# Nanobody mutations at the surface of a cupin domain

The nanobody studied here covers a patch of strands, loops and helix on a cupin type-2 domain-containing protein from Desulfarculaceae. This surface mixes hydrophobic side chains, charged groups and exposed backbone.

Target sequence: MLHKKADQLGFFTAQDGCLLAEVLHPSNDPMAGEISLARACLPPGQSTTPHRLEFLEIYYVLRGRGVLHQDGQAQEVGPESCVYLPPGSRQWIENTGLDDLVFLCVCHPAWRAEGDHPA

Starting nanobody: QVQLVESGGGLVQPGGRLRLSCAASGFTSNINTMQWYRQSPGTERELVAAILLNRDRTDYGDSVKGRFTISRDNAKTTVYLEMNSLKPEDTATYYCSAINLGYDYWGRGTQVTVSS

In silico complex, binder last:
């Protein structure tokens, strides 16, 4: 069993501008190399910069309100929202609320910098 | 260790004024939101005032609008609540709160008592 608490992890500013903790990643953890899970936070009024991933991504919103953009489509999101983004999607998310926007990011294959491109 | 420390509470007559302070320390990243809440015995905590530190936007509970003002120092480590025209119904424990990395943090509270 691998057990981790995100509030005990280090957070850093990701290249797209969100505050991020890598909760589960094969490069950091004794796990199969199939997936990664990160916890992301966008303060009020902030957005990520648009990017494309070579892998799929799932957003699961824990707190706050925002708009997730995919290839010209826009979807309002809030707590319990779950959004699947196929590989190659041009994606970005904005915090449209007055609270922190907090969401999980699941990637398959596990996230890597070489597969994360500005768009 | 993360700390929020309130000060400035006390006993004051109706129509009087007080200034509460909340000092934040031990946070490893910029705090984006700081708030004042209050609670009287037997009630739920109610929002008194909030400030979005990155946008300098403020918000107030209806019962305190025009009487209370939230502000901060330029170092972003201390938040104030200026309380004017105090009424007996303002009697409560006042709590400082911060939102950081999507987590809520609370101070221990400071007592404000308004009575003649």
């Amino acid at each position: 069993m691998l057990h981790k608490k995100a509030d005990q992890l280090g957070f850093f500013t990701a290249q797209d501008g969100c505050l991020l903790a890598e909760v589960l990643h094969p490069s950091n953890d004794p796990m199969a190399g199939e997936i990664s899970l990160a916890r992301a936070c966008l303060p009020p009024g902030q957005s990520t910069t648009p990017h494309r991933l070579e892998f799929l991504e799932i957003y699961y919103v824990l707190r706050g309100r925002g708009v997730l953009h995919q290839d010209g489509q826009a979807q309002e999101v809030g707590p319990e929202s779950c959004v699947y983004l196929p590989p190659g999607s041009r994606q970005w998310i904005e915090n449209t609320g007055l609270d922190d926007l907090v969401f999980l990011c699941v990637c398959h294959p596990a996230w890597r910098a070489e597969g994360d491109h500005p768009a | 260790q993360v700390q929020l420390v309130e000060s400035g509470g006390g006993l004051v007559q109706p129509g009087g004024r007080l200034r509460l302070s909340c000092a934040a320390s031990g946070f490893t990243s910029n705090i984006n939101t700081m708030q004042w809440y209050r609670q009287s015995p037997g009630t739920e905590r109610e929002l008194v005032a909030a400030i979005l530190l990155n946008r300098d936007r403020t918000d107030y509970g209806d019962s305190v609008k025009g009487r209370f003002t939230i502000s901060r120092d330029n170092a972003k480590t201390t938040v104030y609540l200026e309380m004017n025209s105090l009424k007996p119904e303002d009697t409560a424990t006042y709590y400082c709160s911060a939102i950081n990395l999507g987590y809520d943090y609370w101070g221990r509270g400071t007592q404000v008592t308004v009575s003649s």

Numbering runs sequentially along each chain, without an antibody scheme. All structures and binding effects are model predictions, not measurements. Each round mutates the binder and compares the result with the parent sequence, the best design up to that point.

## 1. Asn100→Lys

With Asn100→Lys in CDR3, the binder is predicted to bind about as tightly as before. Both side chains only graze target Asp100. Lysine could in principle pair with that carboxylate, but no salt bridge appears. The parent sequence is retained.

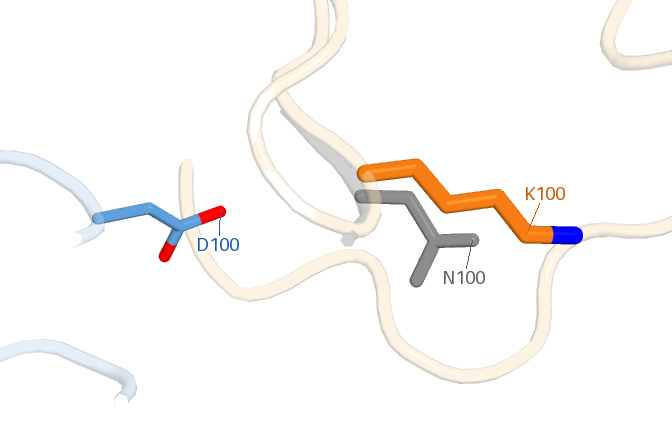
Asn100→Lys beside target Asp100, with the old side chain in gray, the new one in orange and target residues in blue. Each close-up shows one of several predicted models, with close polar atoms joined by dashes; some don't hold up in repeat predictions, and the text doesn't count them.

## 2. Asp104→Gln

Should Asp104→Gln be adopted in CDR3, the target is expected to be held far more weakly. Aspartate forms a salt bridge with target Arg63, whereas the variant has no reliable placement on the target. Glutamine is polar but neutral, which suggests that the charge matters. Asp104 stays.

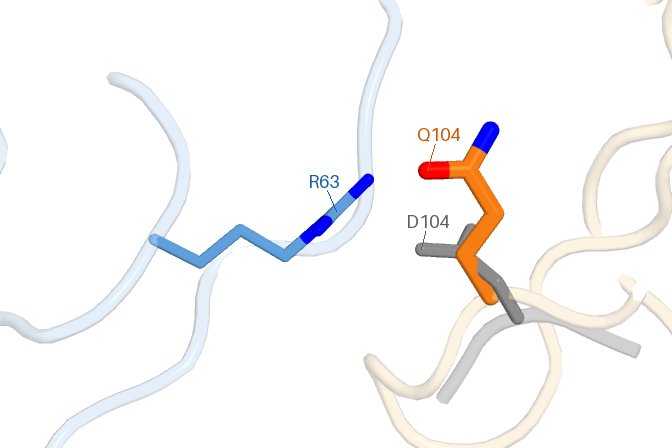
Asp104→Gln near target Arg63.

## 3. Thr33→Asn + Leu52→Val

The predicted effect of Thr33→Asn + Leu52→Val is an increase in binding. In CDR1, Thr33 only brushes target Leu98, while asparagine lightly touches Pro44, Leu98, Asp99 and Asp100. In CDR2, Leu52 rests against target Pro44, and valine adds contact with Leu98. Binder Ile99 also gains packing against target Arg63.

A closer nonpolar fit may explain the gain, although neither mutation can be credited separately. Both enter the parent sequence.

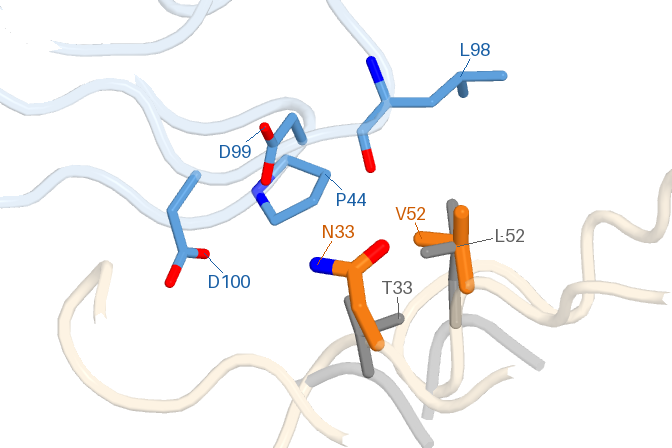
Thr33→Asn + Leu52→Val with target Pro44, Leu98, Asp99 and Asp100.

## 4. Asn54→Leu + Asp104→Thr

With Asn54→Leu + Asp104→Thr, the binder appears in the model to bind much less tightly. The pair removes the CDR2 amide that hydrogen-bonds to the backbone of target Pro44 and the carboxylate that pairs with target Arg63. The variant's position is uncertain, and either loss could be responsible. Neither mutation is kept.

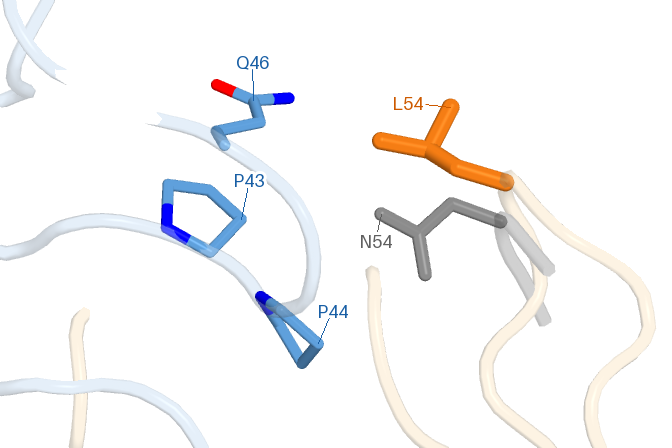
Asn54→Leu near target Pro43, Pro44 and Gln46.

## 5. Tyr103→Ser + Asp104→Tyr

Should Tyr103→Ser + Asp104→Tyr be adopted, a far weaker hold on the target is predicted. In CDR3, Tyr103 lies against target Asp7 and Arg39, hydrogen-bonding to Arg39 and to the Asp7 backbone. Serine is probably too short to substitute, and tyrosine at 104 cannot form the salt bridge. No dependable complex emerges, and the two effects cannot be separated. The parent sequence stands.

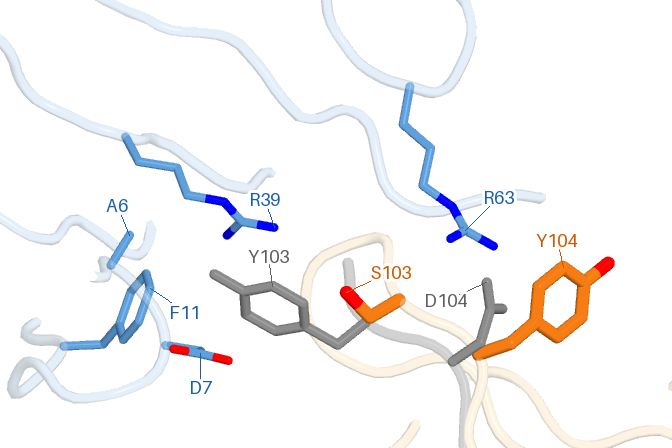
Tyr103→Ser + Asp104→Tyr laid onto the earlier design's pose, with target Asp7, Phe11, Arg39 and Arg63.

## 6. Ile99→Pro

The computed effect of Ile99→Pro in CDR3 is a large decrease in binding. Isoleucine sits against target Arg63 and Asp100, while the proline variant cannot be placed with confidence. Proline offers less reach and constrains the backbone, either of which could disturb the fit. Ile99 stays.

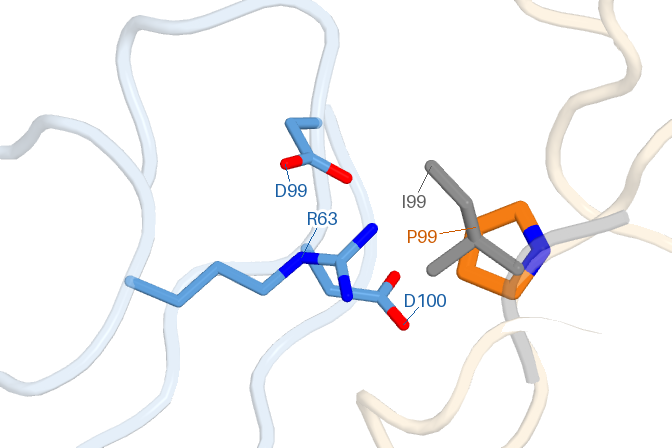
Ile99→Pro near target Arg63, Asp99 and Asp100.

## 7. Arg57→His

With Arg57→His in CDR2, the binder is predicted to bind more tightly. Both residues lie against target Leu98, so the contacts do not explain the gain. A compact, mostly neutral ring may suit a leucine neighbor better than a long, charged chain. His57 joins the parent sequence.

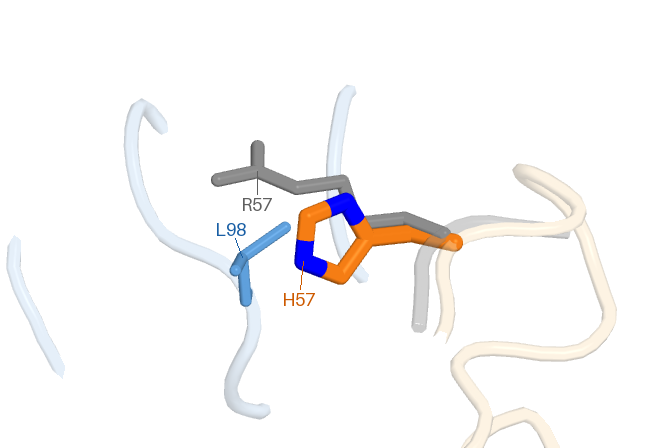
Arg57→His against target Leu98.

## 8. Asp104→Ala

Should Asp104→Ala be adopted, the target is expected to be held much more weakly. A methyl group cannot replace the salt bridge to target Arg63, and the model finds no convincing binding arrangement. Since alanine adds no bulk, the missing carboxylate is a likelier cause than crowding. The mutation is dropped.

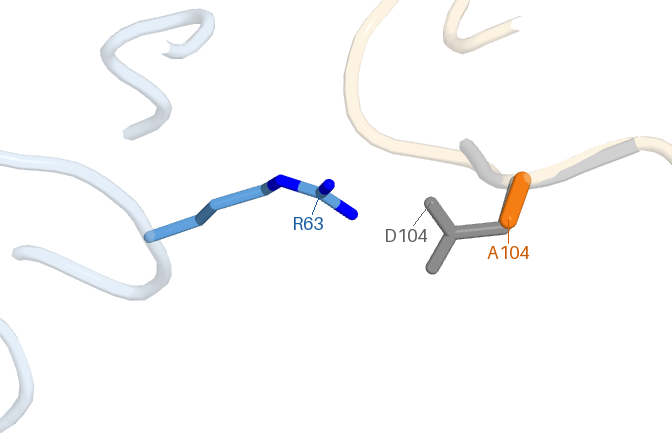
Asp104→Ala laid onto the earlier design's pose, near target Arg63.

## 9. Asp104→Gln

The predicted change for Asp104→Gln, now on the updated parent sequence, is again a large decrease in binding. Glutamine makes no lasting contact in place of the salt bridge, and binder Gly102 loses its backbone hydrogen bond to target Arg63. New packing of binder Asn32 against target Pro44 does not compensate. The salt bridge may therefore also steady the neighboring loop, and Asp104 is retained.

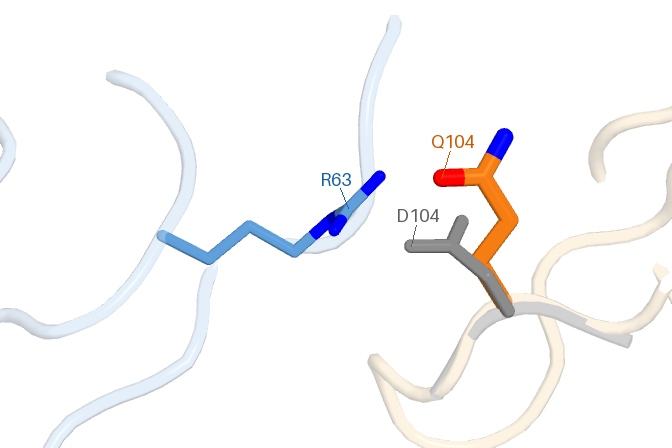
Asp104→Gln beside target Arg63.

## 10. Arg55→Ile + Ile99→Ala

With Arg55→Ile + Ile99→Ala, modelled binding is less tight. In CDR2, Arg55 skims target Pro44 and Gly45, whereas isoleucine makes no consistent contact. At 99, packing against target Arg63 and Asp100 gives way to faint contact with these residues and Asp99. The smaller side chain there is a plausible cause, but its effect is not isolated. Both mutations are discarded.

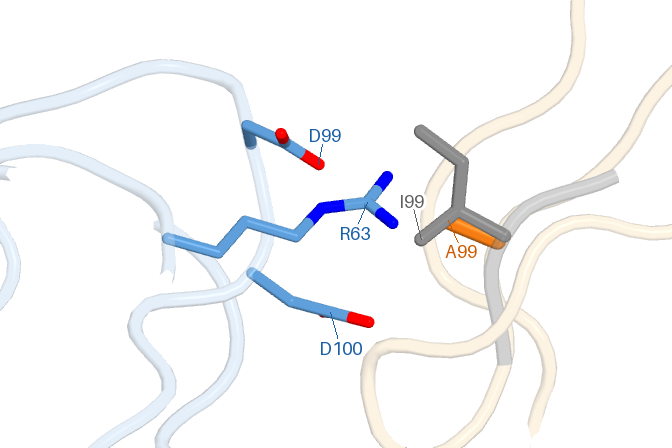
Ile99→Ala with target Arg63, Asp99 and Asp100.

## 11. Asn33→Ile

Should Asn33→Ile be adopted, the target is expected to be held about equally tightly. In the current parent sequence, Asn33 hydrogen-bonds to the backbone of target Leu98. Isoleucine gives up that bond but nestles against target Pro44, Asp99 and Asp100, apparently an even exchange. Asn33 stays.

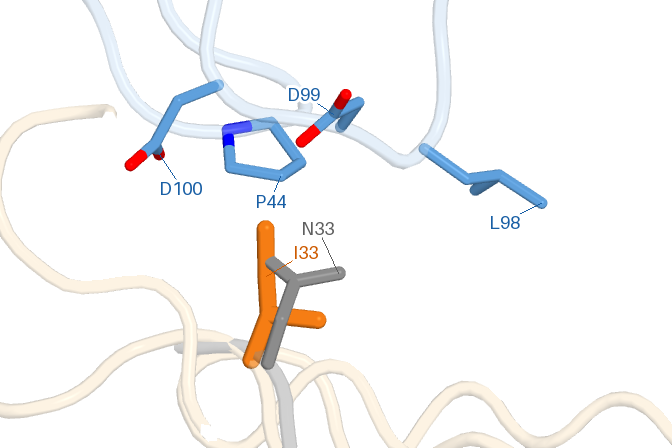
Asn33→Ile among target Pro44, Leu98, Asp99 and Asp100.

## 12. Leu101→Pro

The computed effect of Leu101→Pro in CDR3 is a large decrease in binding. Leucine makes hydrophobic contact with target Phe11 and Leu19, and its backbone hydrogen-bonds to target Arg39. Proline is shorter, lacks a backbone NH and restricts the loop, so it could disrupt both kinds of interaction. The variant has no well-defined position, and Leu101 is kept.

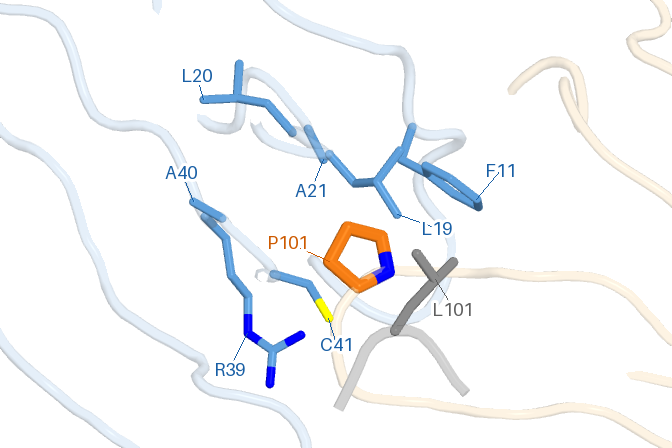
Leu101→Pro near target Phe11, Leu19 and Arg39.

## 13. Ile99→Trp

With Ile99→Trp, the binder is predicted to bind far less tightly. Isoleucine's fit against target Arg63 and Asp100 gives way to an uncertain complex. The indole may be too bulky, which together with the proline and alanine variants suggests a preference for a medium-sized aliphatic residue. The parent sequence is unchanged.

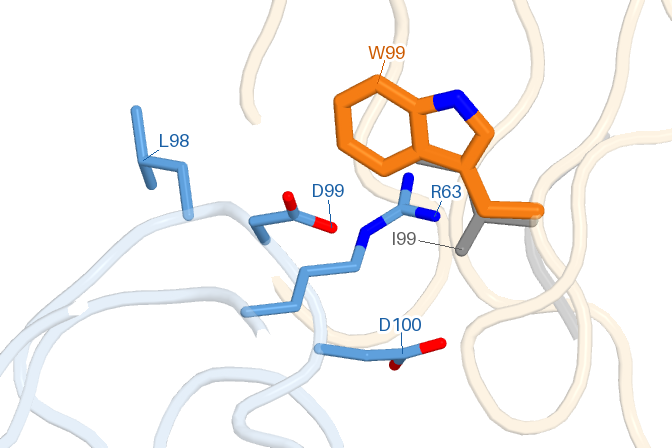
Ile99→Trp near target Arg63, Leu98, Asp99 and Asp100.

## 14. Asn54→Leu

Should Asn54→Leu be adopted alone, a much weaker hold on the target is expected. Leucine is similar in size to asparagine but cannot hydrogen-bond to the backbone of target Pro44, and it makes only glancing contact with Pro44 and Gln46. This mutation from round 4 is thus costly by itself, probably through that lost bond. Asn54 stays.

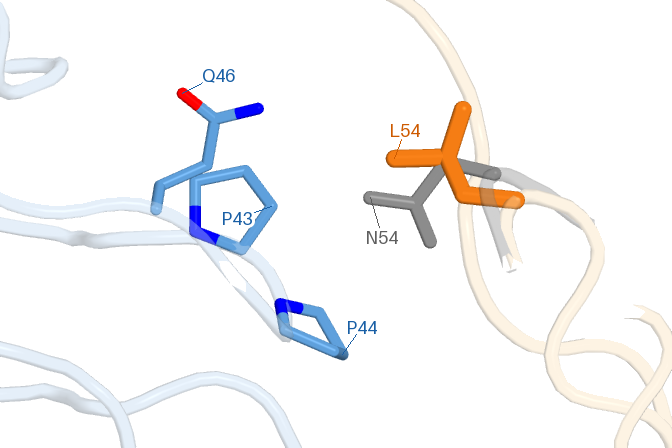
Asn54→Leu beside target Pro43, Pro44 and Gln46.

## 15. Ser29→Phe

The predicted effect of Ser29→Phe in CDR1 is an increase in binding. Serine has no persistent contact with the target, whereas phenylalanine settles against target Phe11, Phe12 and Leu19. The ring probably buries more of the hydrophobic patch that binder Leu101 already touches. Phe29 is carried forward.

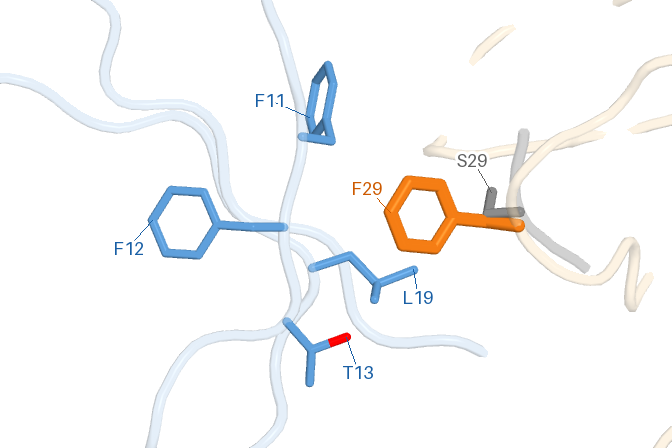
Ser29→Phe with target Phe11, Phe12, Thr13 and Leu19.

## 16. Gly102→Ala + Asp104→Glu

With Gly102→Ala + Asp104→Glu in CDR3, modelled binding is far less tight. The Gly102 backbone hydrogen-bonds to target Arg63 and Asp100, and Asp104 pairs with Arg63, but the variant cannot be reliably positioned. An added methyl group may crowd the loop, or the longer glutamate may misplace the charge. The pair cannot distinguish these explanations, and neither mutation is kept.

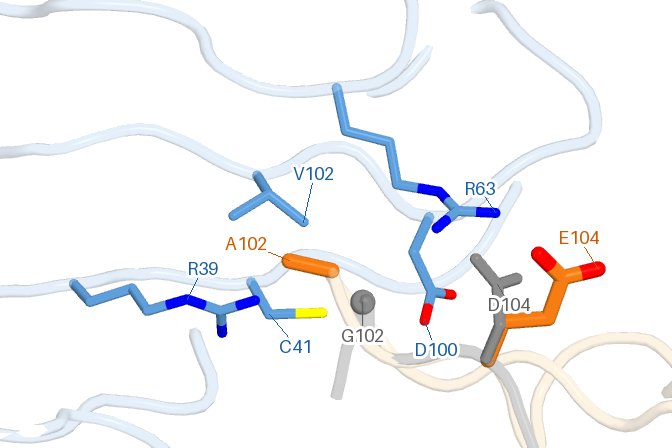
Gly102→Ala + Asp104→Glu laid onto the earlier design's pose, with target Arg39, Cys41, Arg63, Asp100 and Val102.

## 17. Asn33→Asp

Should Asn33→Asp be adopted, the target is predicted to be held more weakly. The hydrogen bond to the backbone of target Leu98 is replaced by a negative charge close to target Asp99. Because isoleucine loses the same bond without a net penalty, repulsion with no compensating packing is the likely cause. Asn33 is retained.

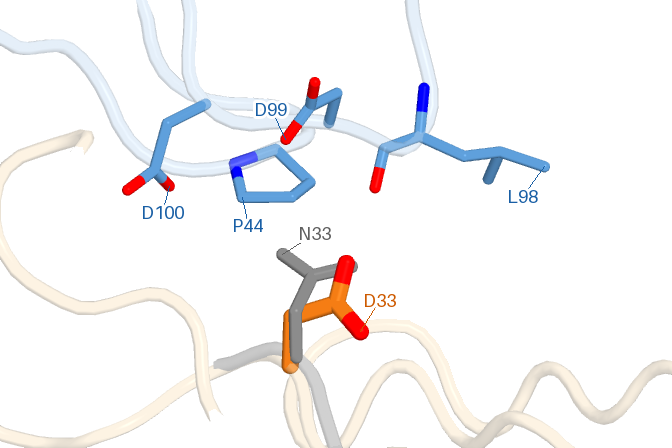
Asn33→Asp near target Pro44, Leu98, Asp99 and Asp100.

## Final design

The best design comes from round 15 and carries Ser29→Phe + Thr33→Asn + Leu52→Val + Arg57→His. It is predicted to bind far more tightly than the starting nanobody, and its interface is modelled with confidence.

Final sequence: QVQLVESGGGLVQPGGRLRLSCAASGFTFNINNMQWYRQSPGTERELVAAIVLNRDHTDYGDSVKGRFTISRDNAKTTVYLEMNSLKPEDTATYYCSAINLGYDYWGRGTQVTVSS

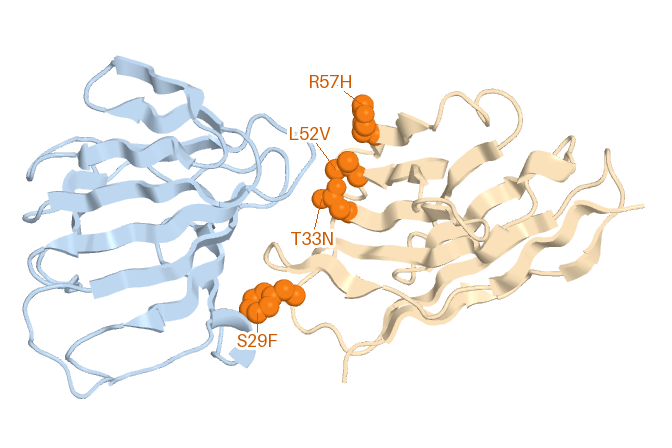
The final complex, with the target in pale blue, the binder in pale orange and side chains that differ from the start as orange spheres.

## What the target favors

The predictions favor preserving the binder's CDR3 core. Asp104 supplies a negative charge for target Arg63, Ile99 a medium-sized aliphatic contact with target Arg63 and Asp100, and Leu101 hydrophobic packing against target Phe11 and Leu19. Gly102 and Tyr103 add hydrogen bonds, although each is changed only alongside Asp104, leaving its individual importance uncertain.

Around this core, the predictions favor an aromatic residue at binder position 29 for the target's hydrophobic patch, and asparagine at 54 for the backbone of target Pro44. Histidine is preferred over arginine at 57, beside target Leu98. Valine at 52 is supported only in combination with Asn33. Position 33 accepts asparagine or isoleucine, and position 100 asparagine or lysine.

The changes to avoid in the binder, by these predictions, are loss of the carboxylate at 104, leucine at 54, proline at 99 or 101, tryptophan at 99, and a negative charge at 33 next to target Asp99.